User: A binding site that mixes oily side chains with charges of both signs poses a chemical problem: how can a partner cover the greasy parts without stranding a charge away from water? Here the target is a YkgJ family cysteine cluster protein from Desulfovibrionaceae, and the partner is an 88-residue minibinder.

Target: MARSRDAHICARCAAHSGTCCRMQPGNEELCFPLSRSEWQRIVEHCNDKGGFASQPNTKPFLQCMKRLFPADEKRLEAIFPPHGEHLRLASDNEGRCLFLSAAGCTLPRETRPWYCRLFPFWFMPNGMLTMFTPDECLVYLESRSVRDAMQELGVTENELRLMFGRLRLAWGLDPEHDEDGNRYPLCDHTR

Starting binder: MSIEELIRKVLEDFPNVKYKFDPLQSSFNYFGVPEDFDLIVLFENLTVEEGKELEDRLLEVLPPDYFVEPMRENGKVYAIGFKKRKRR

Backbone model:
């Protein structure tokens, strides 16, 4: 019975490599940070489970964040000061997220960090929907386009835009206004 | 037949569409492109419907090891990137 194969592509990935839920040991400084609201949501769901780590705000980390949010460099420097720390999901000694199981992520979807719910998708400042293309991501390898990837994961562009907006709000990034109250798009849906 | 020749052949079915291959093929042209593409084609006048049809035709014609990424503003495709996947 092929009941869960296509609906659980991330579970198939978890059984083999765990691509987005794994990082090479030693690269923890590049792990996407966990916001306080996301941490609280996970803690409220999980009782005595650990699963978090504190991470210094290194220069490579900040540079990675600036590539992901190229219009927000000043805000990122304030959010992640160079001698401060941020939270991340913890990983084991092989780099696997502690919430990863052989059947996939053990967190319910609505409990997961926004980055994990968005992956492999992302949005750039001009509102362009794009996706990461890691060589070992089954979604990437089994999809021939962003549209195929959305179909494979059962998500719509509108759902992704809402989640991206929630991710930005979780980090206190600019809503849709500049500091004088003038509106400008976080993701420009009208261009 | 090269990937460029296949793309040009598909575009013959879209005679009202103005396009050009981007000679730089780099991050210069596309704020937010996540990685270097093997080829980028720029478009001026694709409608939303033409963009969807073009994507379908490209996926039918191109080798299955190519990933096709349309780049959109307001639902309209202004560029399409093509990247050969390294696996599968």

Expert: Every structure and outcome we discuss is computed, not measured. Each design makes swaps in the running best, initially the starting binder, and is compared with it.

User: Swapping Glu69 to Arg would impair recognition of the target. True?

Expert: Not true; predicted recognition stays steady. The swap reverses a charge on the binder's third strand, but neither version settles into a reliable position on the target, so there are no contacts to compare. The start remains the running best.

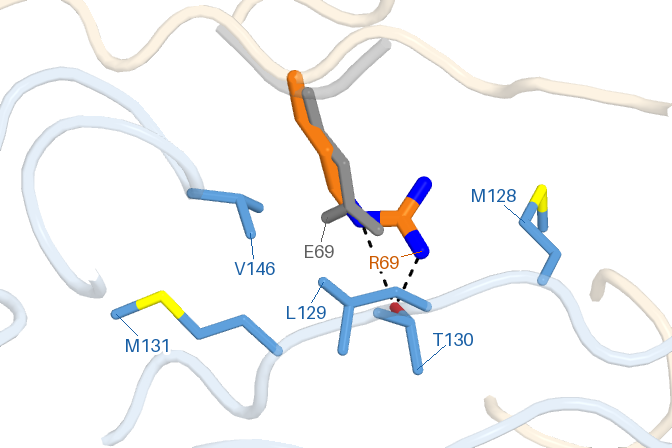
Glu69 to Arg, with the old side chain gray, the new one orange, and target residues including Thr130, Met131 and Val146 blue. In every panel, a dashed line is a polar contact in that particular model; the description keeps to bonds found in a majority of the models.

User: Are Lys83 to Leu, Arg85 to Ala and Lys86 to Arg tolerated together without loss of affinity?

Expert: No, predicted affinity falls, and the swaps are dropped. They remove positive charge from the binder's fourth strand and the loop beyond, but with the docking still uncertain, no contact explains the loss.

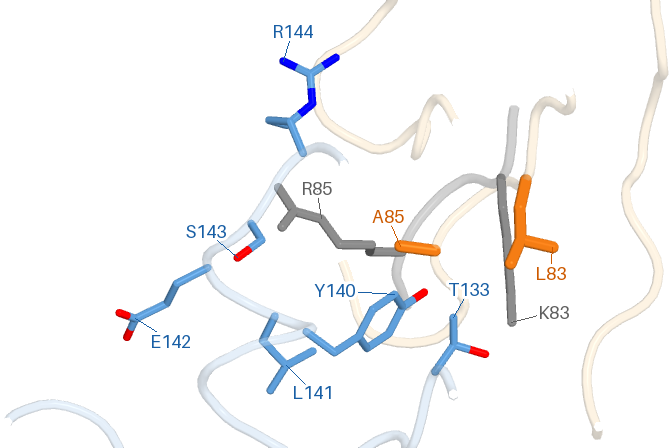
Arg85 to Ala and Lys83 to Leu, with target Thr133, Tyr140, Leu141 and Arg144.

User: Is Phe31 to Tyr harmful or helpful?

Expert: Neither, according to the prediction. Adding a hydroxyl to this loop ring leaves the binder's placement unresolved, so it keeps Phe31.

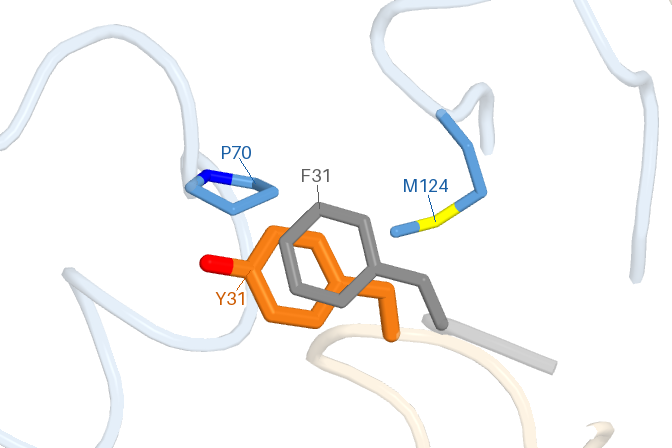
Phe31 to Tyr near target Pro70 and Met124, with the old binder laid onto the new pose.

User: True or false: with Tyr66 to Leu, the binder no longer binds as well as the running best.

Expert: False; it is expected to bind about as well. The tyrosine version has no dependable placement, while leucine, on the third strand, only grazes target Arg144. The swap is not kept.

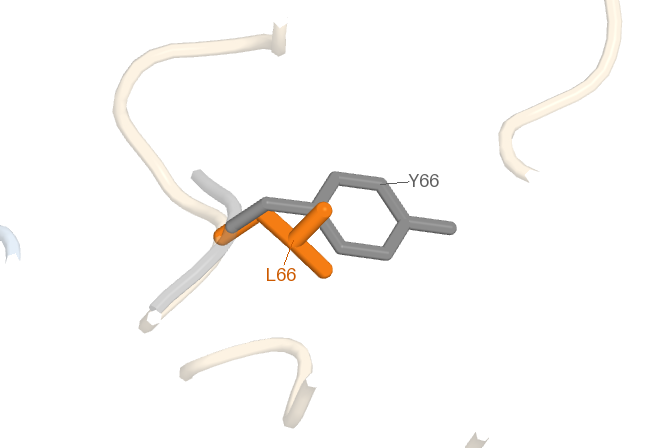
Tyr66 to Leu, with no target residue close enough to draw.

User: Predict the direction in which Leu59 to Asp, Phe67 to Asp and Glu73 to Tyr shift affinity.

Expert: Downward; computed affinity drops, and the start stands. Neither version docks convincingly. Replacing oily side chains with carboxylates in the second helix and third strand could disrupt packing, but no single swap can be blamed.

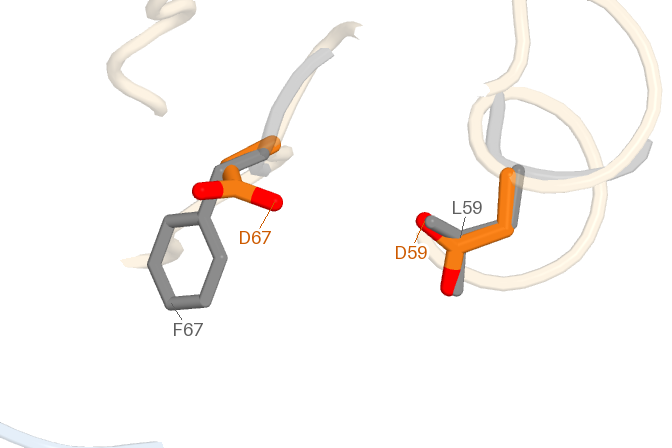
Phe67 to Asp and Leu59 to Asp, with the old binder laid onto the new pose and no target residue in range.

User: Glu35 to Gly, Phe67 to Ile and Arg88 to Leu would impair recognition. True?

Expert: True, predicted recognition is impaired, so these are discarded. The binder loses charged loop residues and an aromatic ring on its third strand. Its position on the target stays unclear, leaving the cause open.

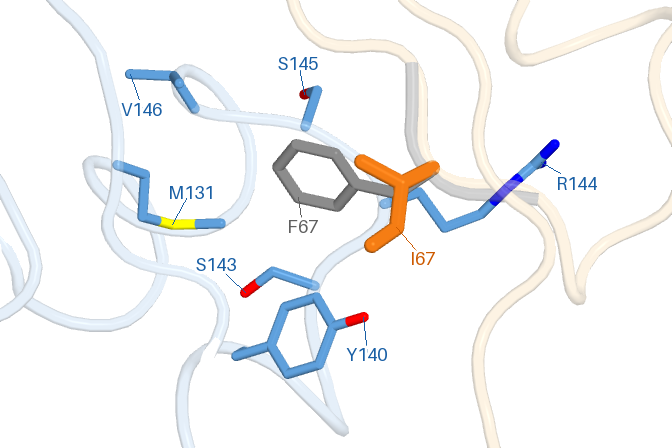
Phe67 to Ile, with target Met131, Tyr140, Arg144 and Val146.

User: Is Tyr66 to Trp tolerated without loss of affinity?

Expert: Yes, and modelled affinity even improves, making this the running best. The previously unsettled binder now takes a defined position, with its Trp66 backbone hydrogen-bonded to target Arg144. Since that bond uses the main chain, the large indole may act indirectly, perhaps steadying the strand in a way that tyrosine and leucine do not.

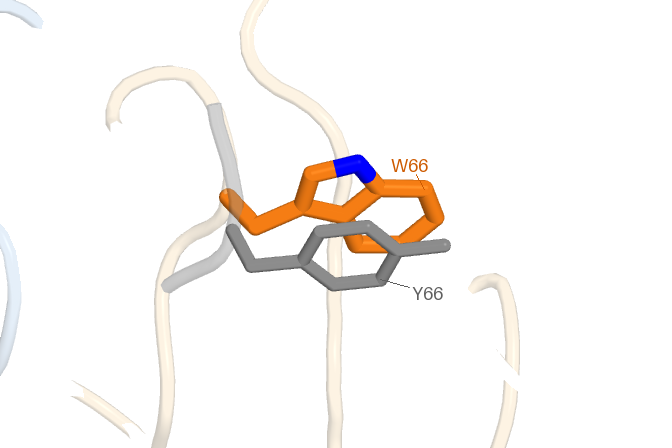
Tyr66 to Trp, with no target residue near enough to show.

User: Is Arg85 to Tyr harmful or helpful?

Expert: Helpful, the prediction suggests, and it is carried forward. The binder's arginine lies against target Tyr140 and Leu141 and hydrogen-bonds to their backbones and that of Ser143, but sits near the target's positive Arg144. Tyrosine keeps the packing and the Ser143 bond without that repulsion, which may explain the gain.

Elsewhere, binder Leu59, Phe67 and Tyr78 gain packing against target Ser145, Val146 and Met128, respectively. Binder Phe31 leaves target Met124, and binder Pro64 loses its backbone bond to target Arg144.

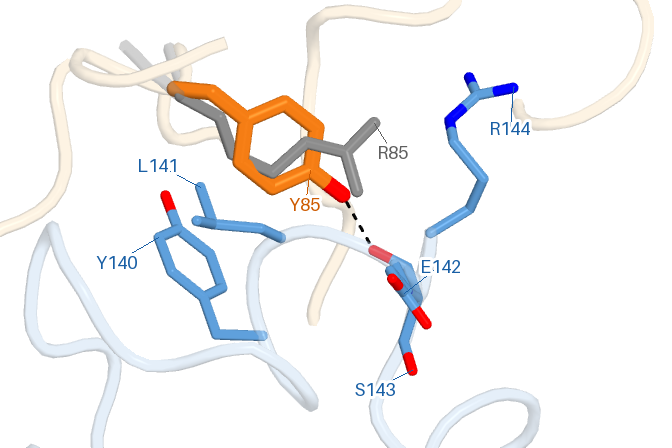
Arg85 to Tyr, with target Tyr140, Leu141, Ser143 and Arg144.

User: True or false: with Pro34 to Val, Glu35 to Pro and Arg87 to Lys, the binder no longer binds as well as the running best.

Expert: False; it is predicted to bind far better, and all three swaps are kept. Binder position 34 moves from target Phe132 to Thr130. The new Pro35 rests on target Thr133, giving up glutamate's hydrogen bond to that residue's backbone and its contact with Phe132. Binder Lys87 preserves arginine's packing against target Asp135 and Glu136 and its salt bridge to the latter.

Binder Tyr30 also settles onto target Pro70, Met124 and Pro125. Moving the proline plausibly reshapes the loop to fit this oily patch, although no swap is tested alone.

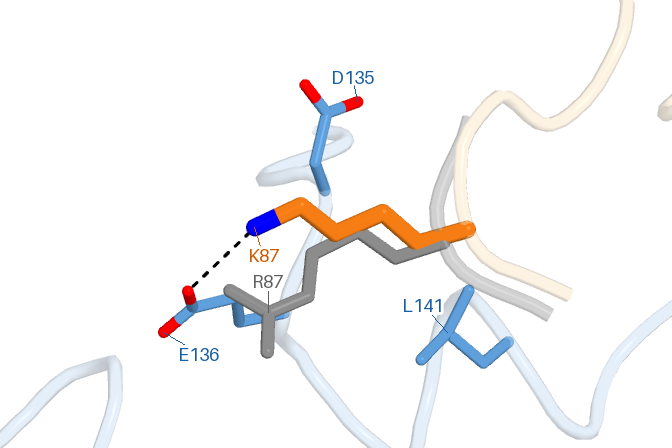
Arg87 to Lys, with target Asp135, Glu136 and Leu141.

User: Which way do Val48 to Arg, Lys52 to Asp and Arg72 to Glu shift affinity?

Expert: Upward; predicted affinity rises, and this becomes the running best. On the binder's second helix, Val48 and Lys52 have no lasting target contact, whereas Arg48 forms salt bridges with target Glu157 and Asp188, and Asp52 pairs with target Arg147. On the third strand, Arg72 only brushes target Met128, while Glu72 pairs with target Arg191.

Charge matching probably helps the group, though it is imperfect: binder Arg48 also lies against target Arg191, and binder Glu72 is near target Glu157 and Asp188.

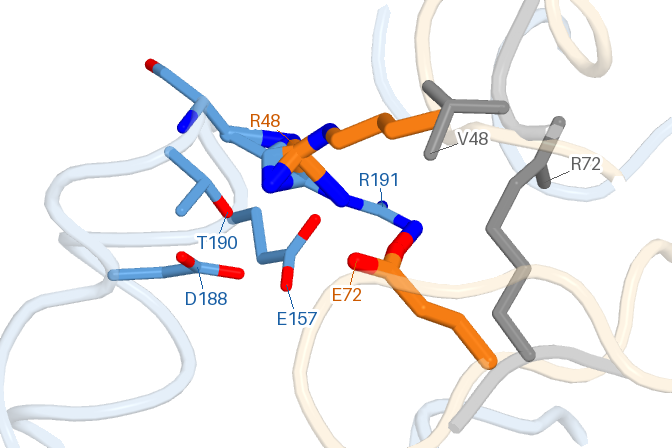
Val48 to Arg and Arg72 to Glu, with target Glu157, Asp188 and Arg191.

User: Pro63 to Asp would impair recognition. True?

Expert: Not true; computed recognition holds steady. The loop proline's backbone hydrogen-bonds to target Arg144, which aspartate merely skims. New contacts elsewhere, including a salt bridge from binder Asp52 to target Arg191, may compensate. The running best keeps proline.

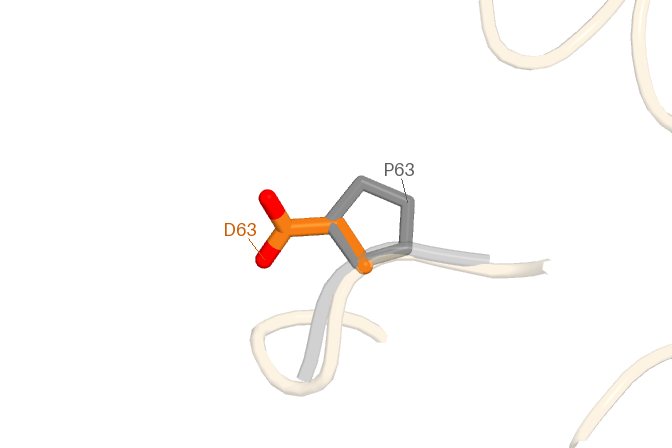
Pro63 to Asp, with no target residue within drawing distance.

User: Is Leu59 to Glu tolerated without loss of affinity?

Expert: No, affinity is predicted to fall, so leucine stays. From the second helix, leucine leans on target Arg144. Glutamate retains that contact and adds hydrogen bonds to target Arg144 and Ser145 and a salt bridge to Arg147, so its own contacts do not explain the loss. Binder Trp66 loses its bond to target Arg144, and partly burying a carboxylate may cost more than the new bonds repay.

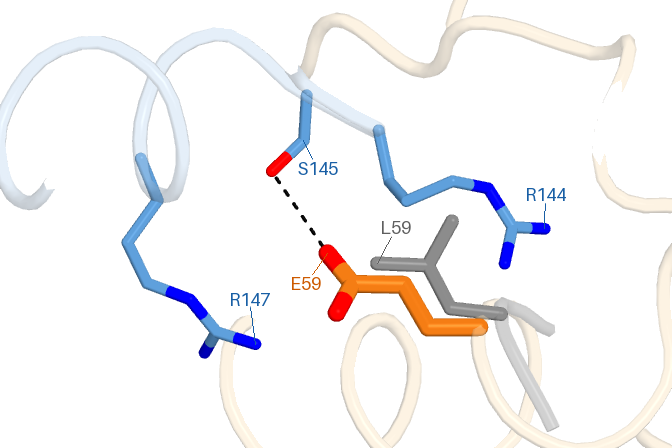
Leu59 to Glu, with target Arg144, Ser145 and Arg147.

User: Is Tyr30 to Glu harmful or helpful?

Expert: Apparently neither, as modelled, and the running best stands. Tyrosine covers target Pro70, Met124, Pro125 and Met128, while glutamate finds no stable partner. Binder Val34 picks up target Met124, perhaps offsetting the loss. Even a well-packed ring can be dispensable.

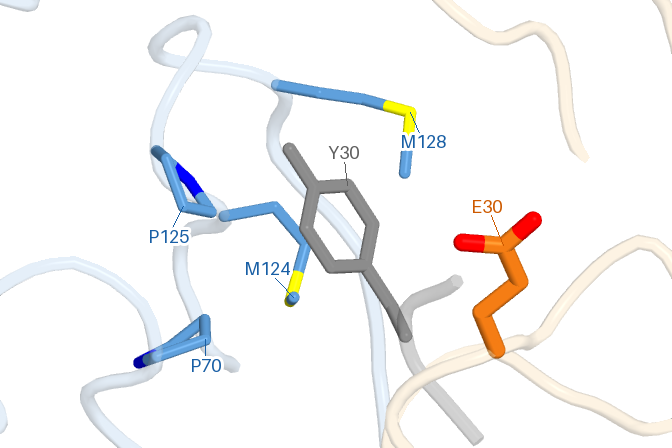
Tyr30 to Glu, with target Pro70, Met124, Pro125 and Met128.

User: True or false: with Val68 to Leu, Tyr85 to Arg and Arg88 to Phe, the binder no longer binds as well as the running best.

Expert: False; predicted binding is about equal, and the swaps are not adopted. Binder Leu68 keeps valine's backbone pairing with target Arg144, extends it to Val146 and touches Ser145. Binder Arg85 still lies on target Tyr140 and Leu141 but brings positive charge back near Arg144. Meanwhile, phenylalanine at 88 removes a positive charge from that neighbourhood and loses the bond to target Leu141's backbone. These effects may cancel.

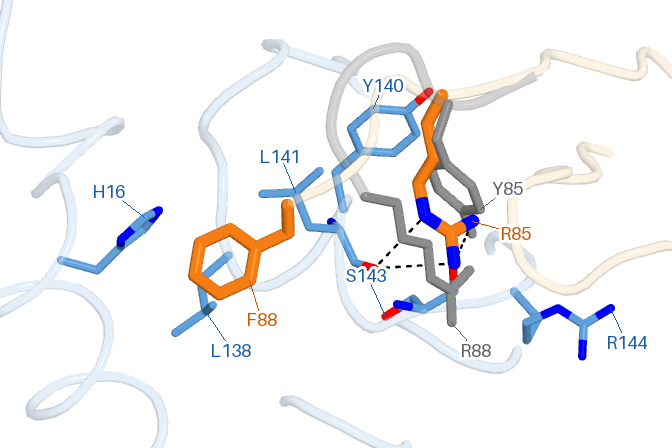
Tyr85 to Arg and Arg88 to Phe, with target Tyr140, Leu141, Ser143 and Arg144.

User: Predict how Tyr30 to Arg, Val33 to Ile and Leu59 to Ile shift affinity.

Expert: In neither direction; expected affinity is essentially unchanged, and the running best stays. Binder Arg30 gives up tyrosine's contacts. Ile33, like valine, nestles against target Arg67, Leu68, Trp122 and Met124, though it trades Phe132 for Pro70. Binder Ile59 still meets target Arg144. Both isoleucines preserve oily character, which may be why they are accommodated.

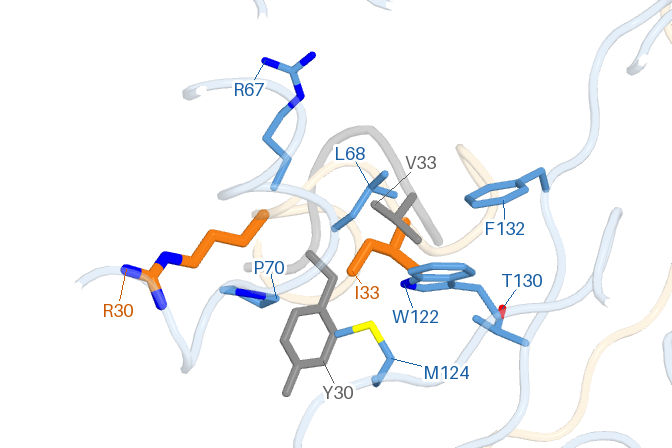
Val33 to Ile and Tyr30 to Arg, with target Leu68, Pro70, Trp122, Met124 and Phe132.

User: Pro63 to Tyr, Glu72 to Gln and Arg88 to Trp would impair recognition. True?

Expert: True, and the predicted loss is large, so none is kept. Binder Tyr63 touches target Arg144 without proline's backbone bond. Neutral Gln72 loses the salt bridge to target Arg191 and only grazes Asn126, Met128 and Glu157. Binder Trp88 lacks arginine's bond to target Leu141's backbone, and binder Trp66 also loses its bond to target Arg144.

Similar losses at binder positions 63, 66 and 88 are tolerated in other designs, which suggests the missing salt bridge or the accumulated damage as the cause, without separating them.

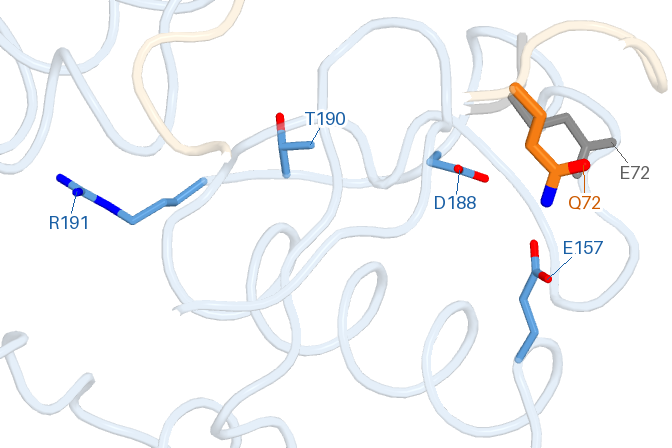
Glu72 to Gln, with target Glu157, Asp188 and Arg191.

User: Which design is best overall?

Expert: The one carrying Tyr66 to Trp, Arg85 to Tyr, Pro34 to Val, Glu35 to Pro, Arg87 to Lys, Val48 to Arg, Lys52 to Asp and Arg72 to Glu. It is predicted to bind far better than the start, with a confidently modelled interface.

Its sequence: MSIEELIRKVLEDFPNVKYKFDPLQSSFNYFGVVPDFDLIVLFENLTREEGDELEDRLLEVLPPDWFVEPMEENGKVYAIGFKKYKKR

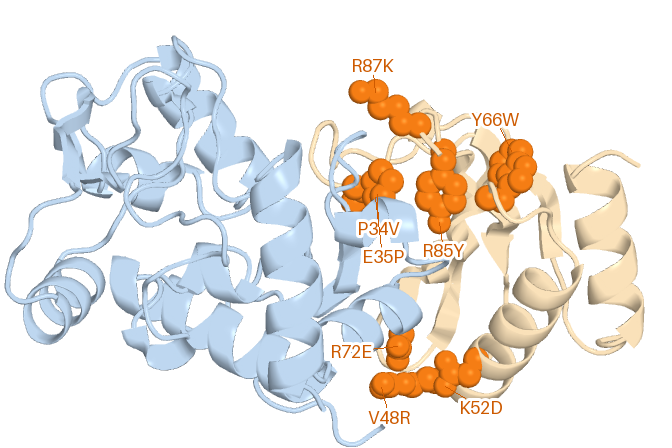
The whole final complex, with the target pale blue, the binder pale orange, and side chains that differ from the start as orange spheres.

User: What does this target want from a binder?

Expert: The predictions favor a binder strand that holds target Arg144 through the backbones of Trp66 and Val68, while its Phe67 packs against target Met131, Tyr140 and Val146. Tryptophan at binder position 66 and tyrosine at 85, beside target Tyr140 and Leu141, have the clearest support because each helps alone.

As groups, they favor an oily binder loop and matched charges. Binder Val33 sits by target Trp122 and Met124, followed by Val34 and Pro35 on the target's threonines. Positive side chains at binder 48 and 87 face target carboxylates, acids at 52, 55 and 56 surround target Arg147, and an acid at 72 meets target Arg191.

Binder position 30 appears permissive. The predictions disfavor an acid in place of the oily residue at 59, and bulky rings at 63 and 88 combined with a neutral residue at 72. Crowding positive charge near target Arg144 also seems best avoided.